# Mutations in a minibinder against a Bacillaceae IDEAL domain-containing protein

Target, an IDEAL domain-containing protein from Bacillaceae (possibly a single domain of it): MNQLHQQSLYQKGDWVKGKSVHDELIHGYVESVNNYLGTIKIFVLECDNPETVGKTIETFQNRIAQLEEPDFEKDESYLLNLIEVSLITKDKEWFMELSDQLNQLRNESEEVIPC

Starting minibinder, 90 residues: SKKEIDRRRRTLVLNLWLMIKIIVVKLAVAGENMGDPVLDETIATNDKLYAQAKKILDSKEPLSEKDWMKFFMLVKKAVRGEKKFKKILQ

In silico complex, binder last:
């Protein structure tokens, strides 16, 4: 009997990548884990087979790996995209808020560079 | 032109697509663990955002200015709701 569940790395909501039982490349989040069978159900957000996107698939835990979740609050490109949304909607208050966040991010990035 | 504006806005939706998907994942986990009415509204808003963004990206039919404004206001609501959620959760 395999008791890897006590050492399991996966829980519902984990961001994961891996392969389906049909070798499709998938990215998605964990919906449920079956540590008795060593399987895992993943809601597929991205896949090299477009028909699999938006479906829940079941695969083996050893066919997937955890991904580090992107930190969009620390991504200048996404802040700039949201600033564009604020301009389209003519939302001056939100524009100001996002601009302050962008300025803070840029100051933090300059501190990372050795001087 | 209105056709060029629509194309640029679709590019903006595509650029936001990964963020939208990540927010849906975070809220799905939280919703099952808490049952908070404020979180339920936030979850519903983000589910709607995901569905509408997918519909926009899957179709080439131009959206009206009214429909674009409704969509982008939904983006704002979702982003602000996620910030409230982070305060409640941790």
């Amino acid at each position: 009997m395999n008791q890897l569940h006590q050492q399991s790395l996966y829980q519902k909501g984990d961001w994961v990548k891996g392969k389906s039982v049909h070798d499709e490349l998938i990215h998605g989040y964990v919906e449920s884990v079956n540590n008795y069978l060593g399987t895992i159900k993943i809601f597929v957000l991205e896949c090299d087979n477009p028909e699999t996107v938006g479906k829940t698939i079941e695969t083996f835990q050893n066919r997937i790996a955890q991904l580090e979740e992107p930190d969009f609050e620390k991504d200048e490109s996404y802040l700039l995209n949201l600033i564009e949304v604020s301009l389209i909607t003519k939302d001056k208050e939100w524009f100001m808020e996002l601009s302050d966040q962008l300025n803070q991010l840029r100051n933090e990035s300059e501190e990372v560079i050795p001087c | 032109s209105k056709k060029e504006i629509d194309r640029r806005r679709r590019t903006l939706v595509l650029n936001l697509w990964l963020m939208i998907k990540i927010i849906v994942v975070k809220l799905a986990v939280a919703g099952e663990n808490m049952g908070d009415p404020v979180l339920d509204e936030t979850i519903a808003t983000n589910d709607k955002l995901y569905a509408q963004a997918k519909k926009i990206l899957d179709s080439k039919e131009p959206l009206s200015e009214k429909d674009w404004m409704k969509f982008f206001m939904l983006v704002k609501k979702a982003v602000r709701g996620e910030k409230k959620f982070k305060k409640i959760l941790q």

The site has two parts. Target strands and loops present W15, Y29, L45, P70 and F72, while target helices present Y78, L82, V85, I88 and W94, with several acidic residues nearby. Binder helix 1 runs across both parts, and helix 3 lies mainly against the helical one.

All structures and binding outcomes described here are computed predictions, not measurements. Each variant is compared with the parent sequence, meaning the best design up to that point.

## I22→M

Binder I22, in helix 1, rests against target W15, E69, P70 and F72. Methionine here is computed to be highly favorable, and the variant becomes the parent sequence. M22 keeps those partners and adds target Y29 and L45, suggesting that a longer, unbranched side chain covers this largely nonpolar patch better.

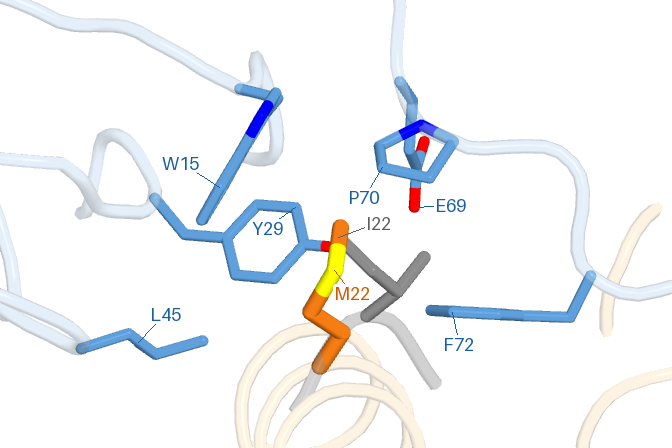
I22→M beside target W15, Y29, L45 and P70, with the old side chain gray, the new one orange and target residues blue. The close-ups each come from a single predicted structure, whose polar contacts are dashed; the discussion ignores those that don't recur across predictions.

## M22→Y and E82→I

Binder M22 spans the patch around target W15, while binder E82, in helix 3, has no stable partner. The pair is predicted to be beneficial and is carried forward. Y22 holds target W15, Y29, P70 and F72, and binder L18 gains target F43, L45 and G54. A ring plausibly suits these aromatic neighbors, and I82 only grazes target E73, but neither mutation can be credited alone.

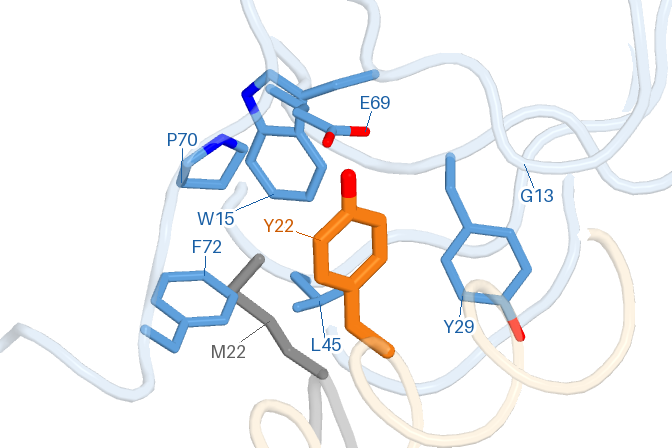
M22→Y among target W15, Y29, P70 and F72.

## L12→Q and I23→H

In binder helix 1, L12 contacts target N81, E84 and V85, and I23 meets target F72, E73 and Y78. The modelled interaction gets much weaker. Q12 trades its packing for a hydrogen bond to target E84, and H23 retains only target F72. Both polar replacements probably sacrifice useful nonpolar contact.

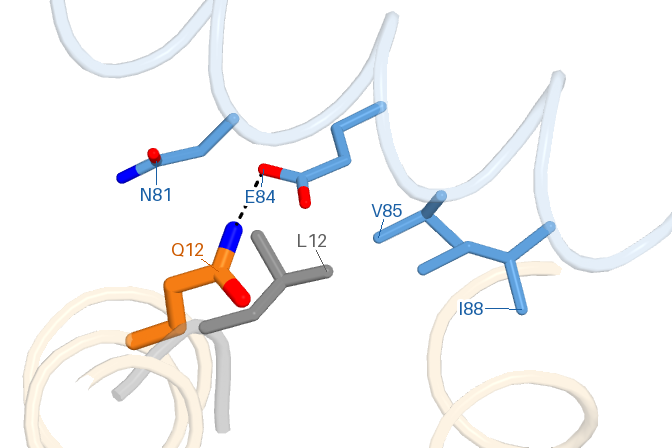
L12→Q beside target N81, E84, V85 and I88.

## I82→R

Binder I82 sits at the interface margin, just brushing target E73. Arginine is predicted to be strongly deleterious. R82 scarcely reaches target F72, so its own contacts do not explain the result. The effect may be indirect, since binder L18 loses target F43 and G54, and binder Y22 loses target Y29.

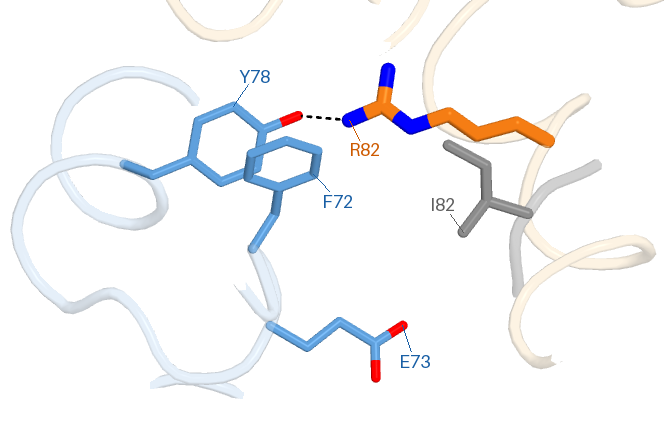
I82→R near target F72, E73 and Y78.

## F72→A

The binder's own F72, in helix 3, leans on target V85 and I88. The mutation is predicted to be neutral, and the parent sequence stays. A72 still touches target I88, while binder W17 picks up target F43 and G54. Either the ring contributes little or adjustments elsewhere offset its removal.

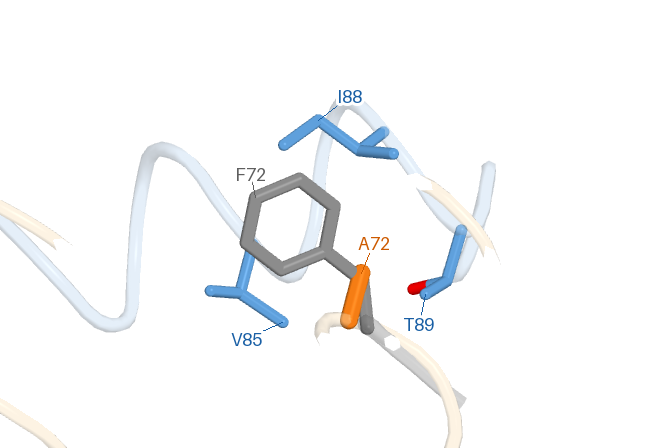
Binder F72→A opposite target V85, I88 and T89.

## L12→N and L16→M

These helix 1 leucines lie a turn apart, L12 on target N81, E84 and V85, and L16 on target Y78, N81 and L82. The variant underperforms in silico. N12 makes only a hydrogen bond to target E84, and M16 exchanges target Y78 and L82 for V85. An amide again seems a poor substitute at binder position 12, though M16 may share the cost.

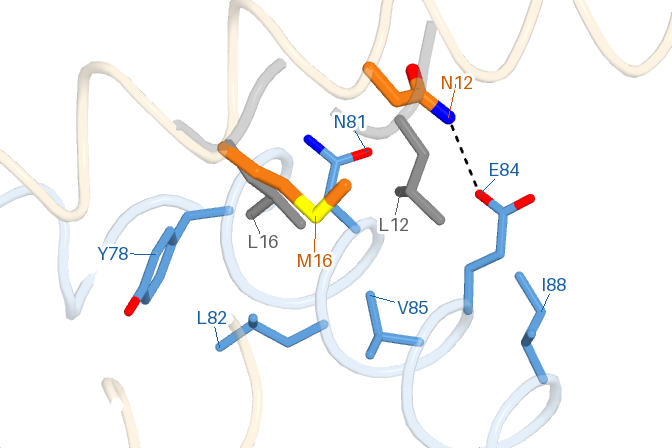
L12→N and L16→M along target Y78, N81, L82, E84 and V85.

## M19→P, Y50→E and W68→F

Binder M19, in helix 1, contacts target F72 and Y78. Y50, in binder helix 2, touches target F43 and hydrogen-bonds to the backbone of target G54. W68, in binder helix 3, has no consistent contact. The predicted effect is positive, and all three mutations enter the parent sequence.

P19 keeps methionine's partners, E50 nearly leaves target F43, and F68 stays unengaged. Binder W17 now covers target F43 and G54, and binder I20 reaches target Y78. Proline usually strains a helix but might reseat this one; the individual contributions are unresolved.

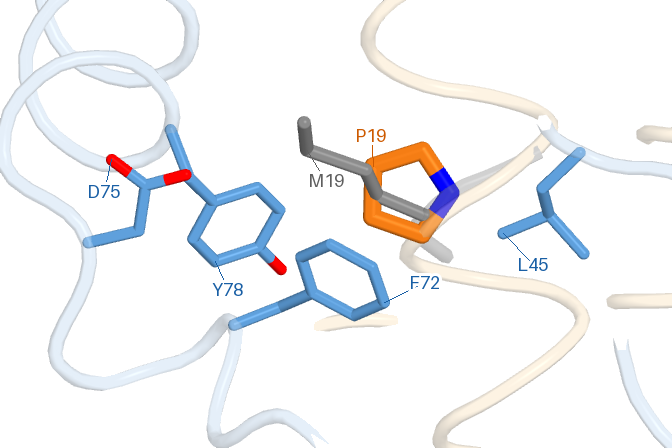
M19→P beside target L45, F72, D75 and Y78.

## V25→F, F72→M and K76→W

Binder V25, in helix 1, touches target Y29. In binder helix 3, F72 meets target V85 and I88, and K76 forms a salt bridge with target D91 while lying against W94. The modelled interaction is essentially unchanged, and the mutations are not kept.

F25 adds target K12, G13 and E31, M72 adds target E84, and W76 contacts target T89 and W94 and hydrogen-bonds to D91. Binder L16 and I20 both lose target Y78, which may cancel those gains.

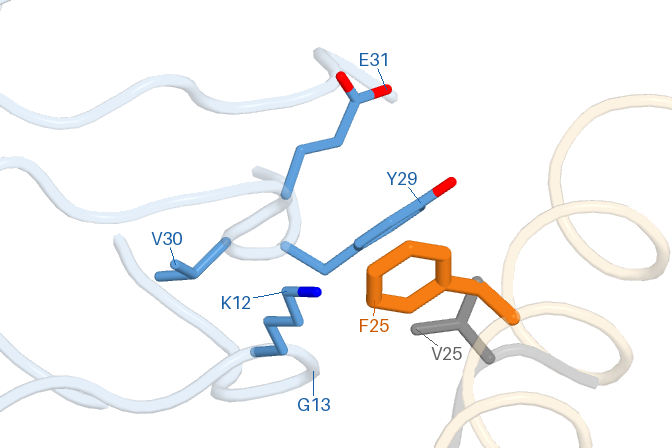
V25→F against target K12, G13, Y29 and E31.

## K86→Y

Binder K86, late in helix 3, forms a salt bridge with target E73. Tyrosine performs about equally in silico and is not adopted. It lies against the same glutamate and hydrogen-bonds to it, apparently a fair exchange for the charge pair.

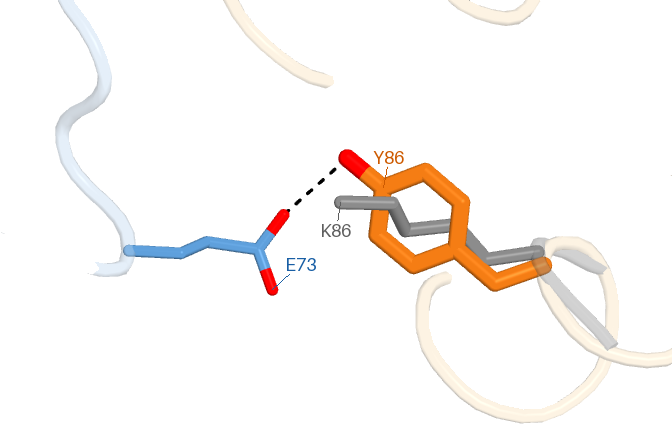
K86→Y next to target E73.

## K76→A

Binder K76 pairs with target D91 and rests on target W94. Truncating it is predicted to be neutral, leaving the parent sequence unchanged. A76 still contacts the tryptophan. The lost salt bridge seems to be worth little, as is common when water competes for both charges.

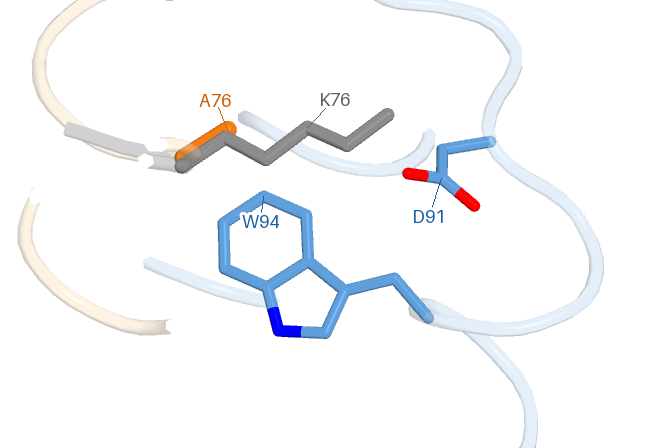
K76→A beside target D91 and W94.

## L18→G, Y22→Q and K76→D

Binder L18, in helix 1, covers target F43 and L45. Binder Y22 contacts target W15, Y29, P70 and F72 and, in this parent sequence, hydrogen-bonds to target E69. Binder K76 pairs with target D91. Together the mutations are computed to be highly unfavorable.

G18 has almost no contact, Q22 keeps the hydrogen bond but loses target P70 and F72, and D76 puts a negative charge near target D91. Lost packing, a more flexible helix and charge repulsion could each contribute.

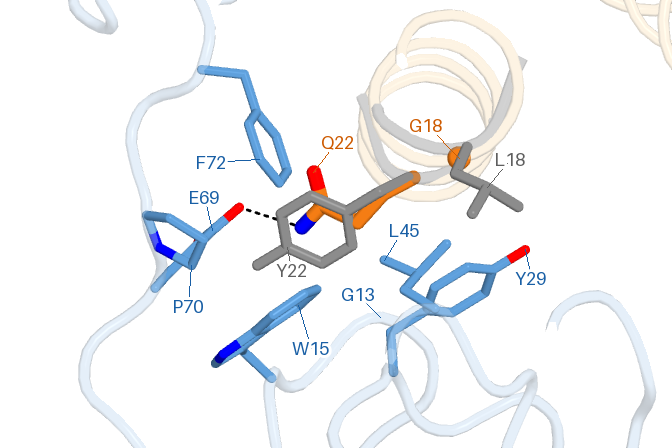
L18→G and Y22→Q with target W15, Y29, L45, E69, P70 and F72.

## F72→W and K83→I

In binder helix 3, F72 touches target V85 and I88, and K83 forms a salt bridge with target E97. This variant underperforms by a wide margin in silico. W72 adds target T89, I83 meets target F72, and binder R80 takes over the bridge to target E97. The larger ring or the missing lysine may shift the helix unfavorably.

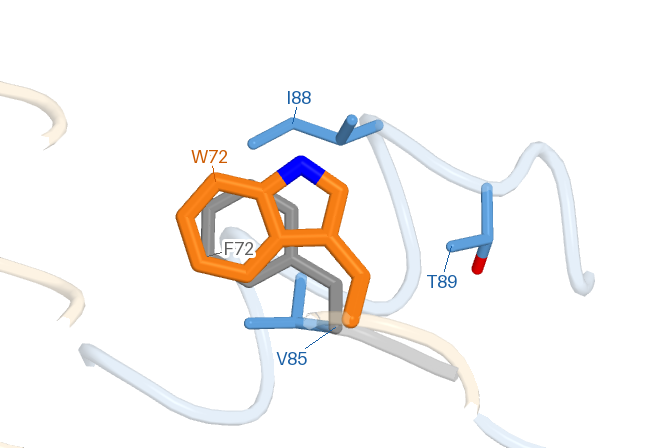
Binder F72→W near target V85, I88 and T89, with the old binder overlaid on the new pose.

## Y22→V

Binder Y22 lies among target W15, Y29, P70 and F72 and hydrogen-bonds to target E69. The predicted effect of valine is strongly negative. V22 gains target L45 but loses target P70 and the hydrogen bond. Reach probably matters here: methionine and tyrosine can span target Y29 and P70, whereas isoleucine, valine and glutamine each miss one of them.

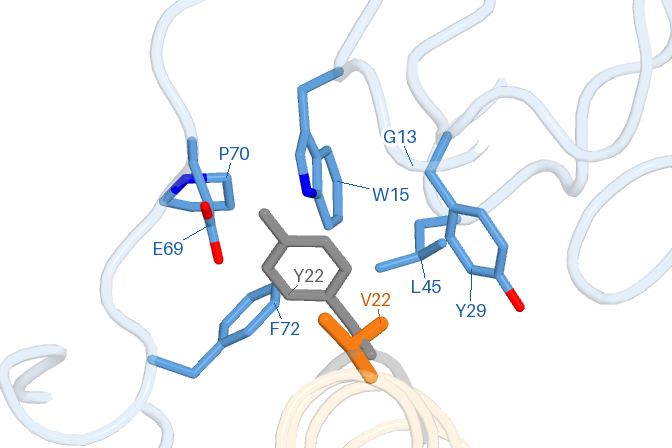
Y22→V among target W15, Y29, L45, E69, P70 and F72.

## I23→N and F72→Y

Binder I23 now contacts target E73, and binder F72 sits on target V85 and I88. With both replaced, the modelled interaction gets far weaker. N23 only skims target F72. Y72 leaves target I88 for T89, D91 and W94, hydrogen-bonding to the aspartate. As with histidine, polarity at binder position 23 may be costly, although the redirected ring is also a candidate.

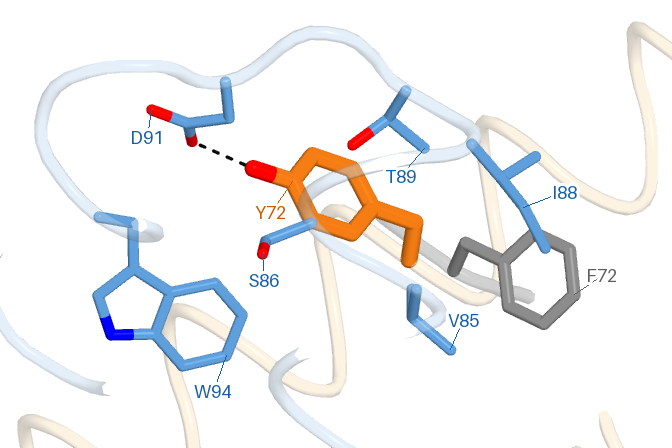
Binder F72→Y with target V85, I88, T89, D91 and W94.

## R8→L and L12→F

Early in binder helix 1, R8 has no persistent partner and L12 touches target N81 and E84. The pair is predicted to be neutral and is not retained. L8 remains unengaged, while F12 keeps leucine's contacts and adds target V85. Set against the two amides, this suggests that position 12 depends more on hydrophobicity than on exact shape.

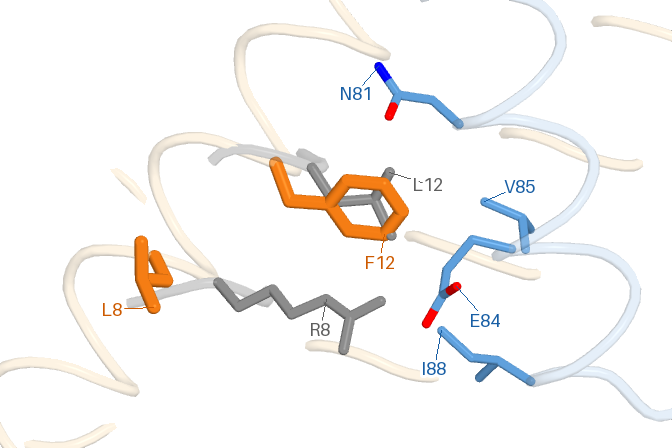
R8→L and L12→F with target N81, E84, V85 and I88.

## W17→S, K76→R and K83→N

Binder W17, in helix 1, covers target F43 and G54, while binder K76 and K83 pair with target D91 and E97, respectively. The combination is computed to be unfavorable. R76 preserves its salt bridge, but S17 loses contact and N83 merely brushes target E73. The missing ring and the broken bridge to target E97 are therefore the likelier causes.

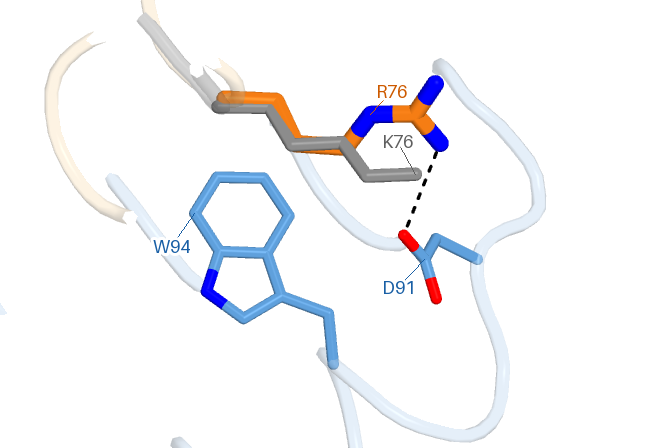
K76→R beside target D91 and W94.

## P19→V

Binder P19 lies against target F72 and Y78. Valine makes no appreciable difference in silico, so proline stays. V19 touches the same residues, as methionine does, which argues against any special need for proline's backbone geometry.

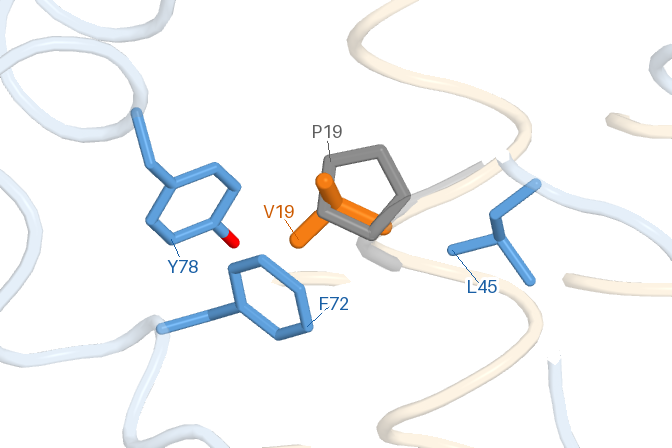
P19→V near target L45, F72 and Y78.

## The design with M19→P, I22→Y, Y50→E, W68→F and E82→I

Best sequence overall: SKKEIDRRRRTLVLNLWLPIKYIVVKLAVAGENMGDPVLDETIATNDKLEAQAKKILDSKEPLSEKDFMKFFMLVKKAVRGIKKFKKILQ

This design greatly outperforms the starting one in silico, and its interface is predicted with confidence.

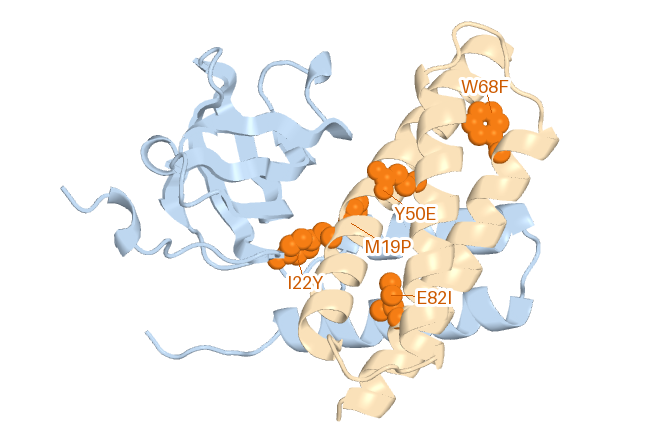
The whole final complex, with the target pale blue, the binder pale orange and side chains that differ from the start as orange spheres.

## What this target wants from a binder

The predictions favor a largely hydrophobic face on binder helix 1. The clearest preference is at position 22, for a long nonpolar or aromatic side chain, methionine or tyrosine, spanning target W15, Y29, P70 and F72. Evidence from combined mutations is less direct, but supports hydrophobic residues at binder positions 12 and 23, and substantial ones at 17 and 18 over target F43. Binder position 19 accepts proline or valine.

Parts of binder helix 3 look more tolerant: alanine at 72 or 76 and tyrosine at 86 leave predicted binding about level. Binder K83 appears worth keeping opposite target E97, although it is never mutated alone.

On the binder, the predictions argue directly against valine at 22 and arginine at 82. With less certainty, they also disfavor polar residues at 12 and 23, very small ones at 17 and 18, glutamine at 22, rings larger than phenylalanine at 72, and an acid at 76 facing target D91.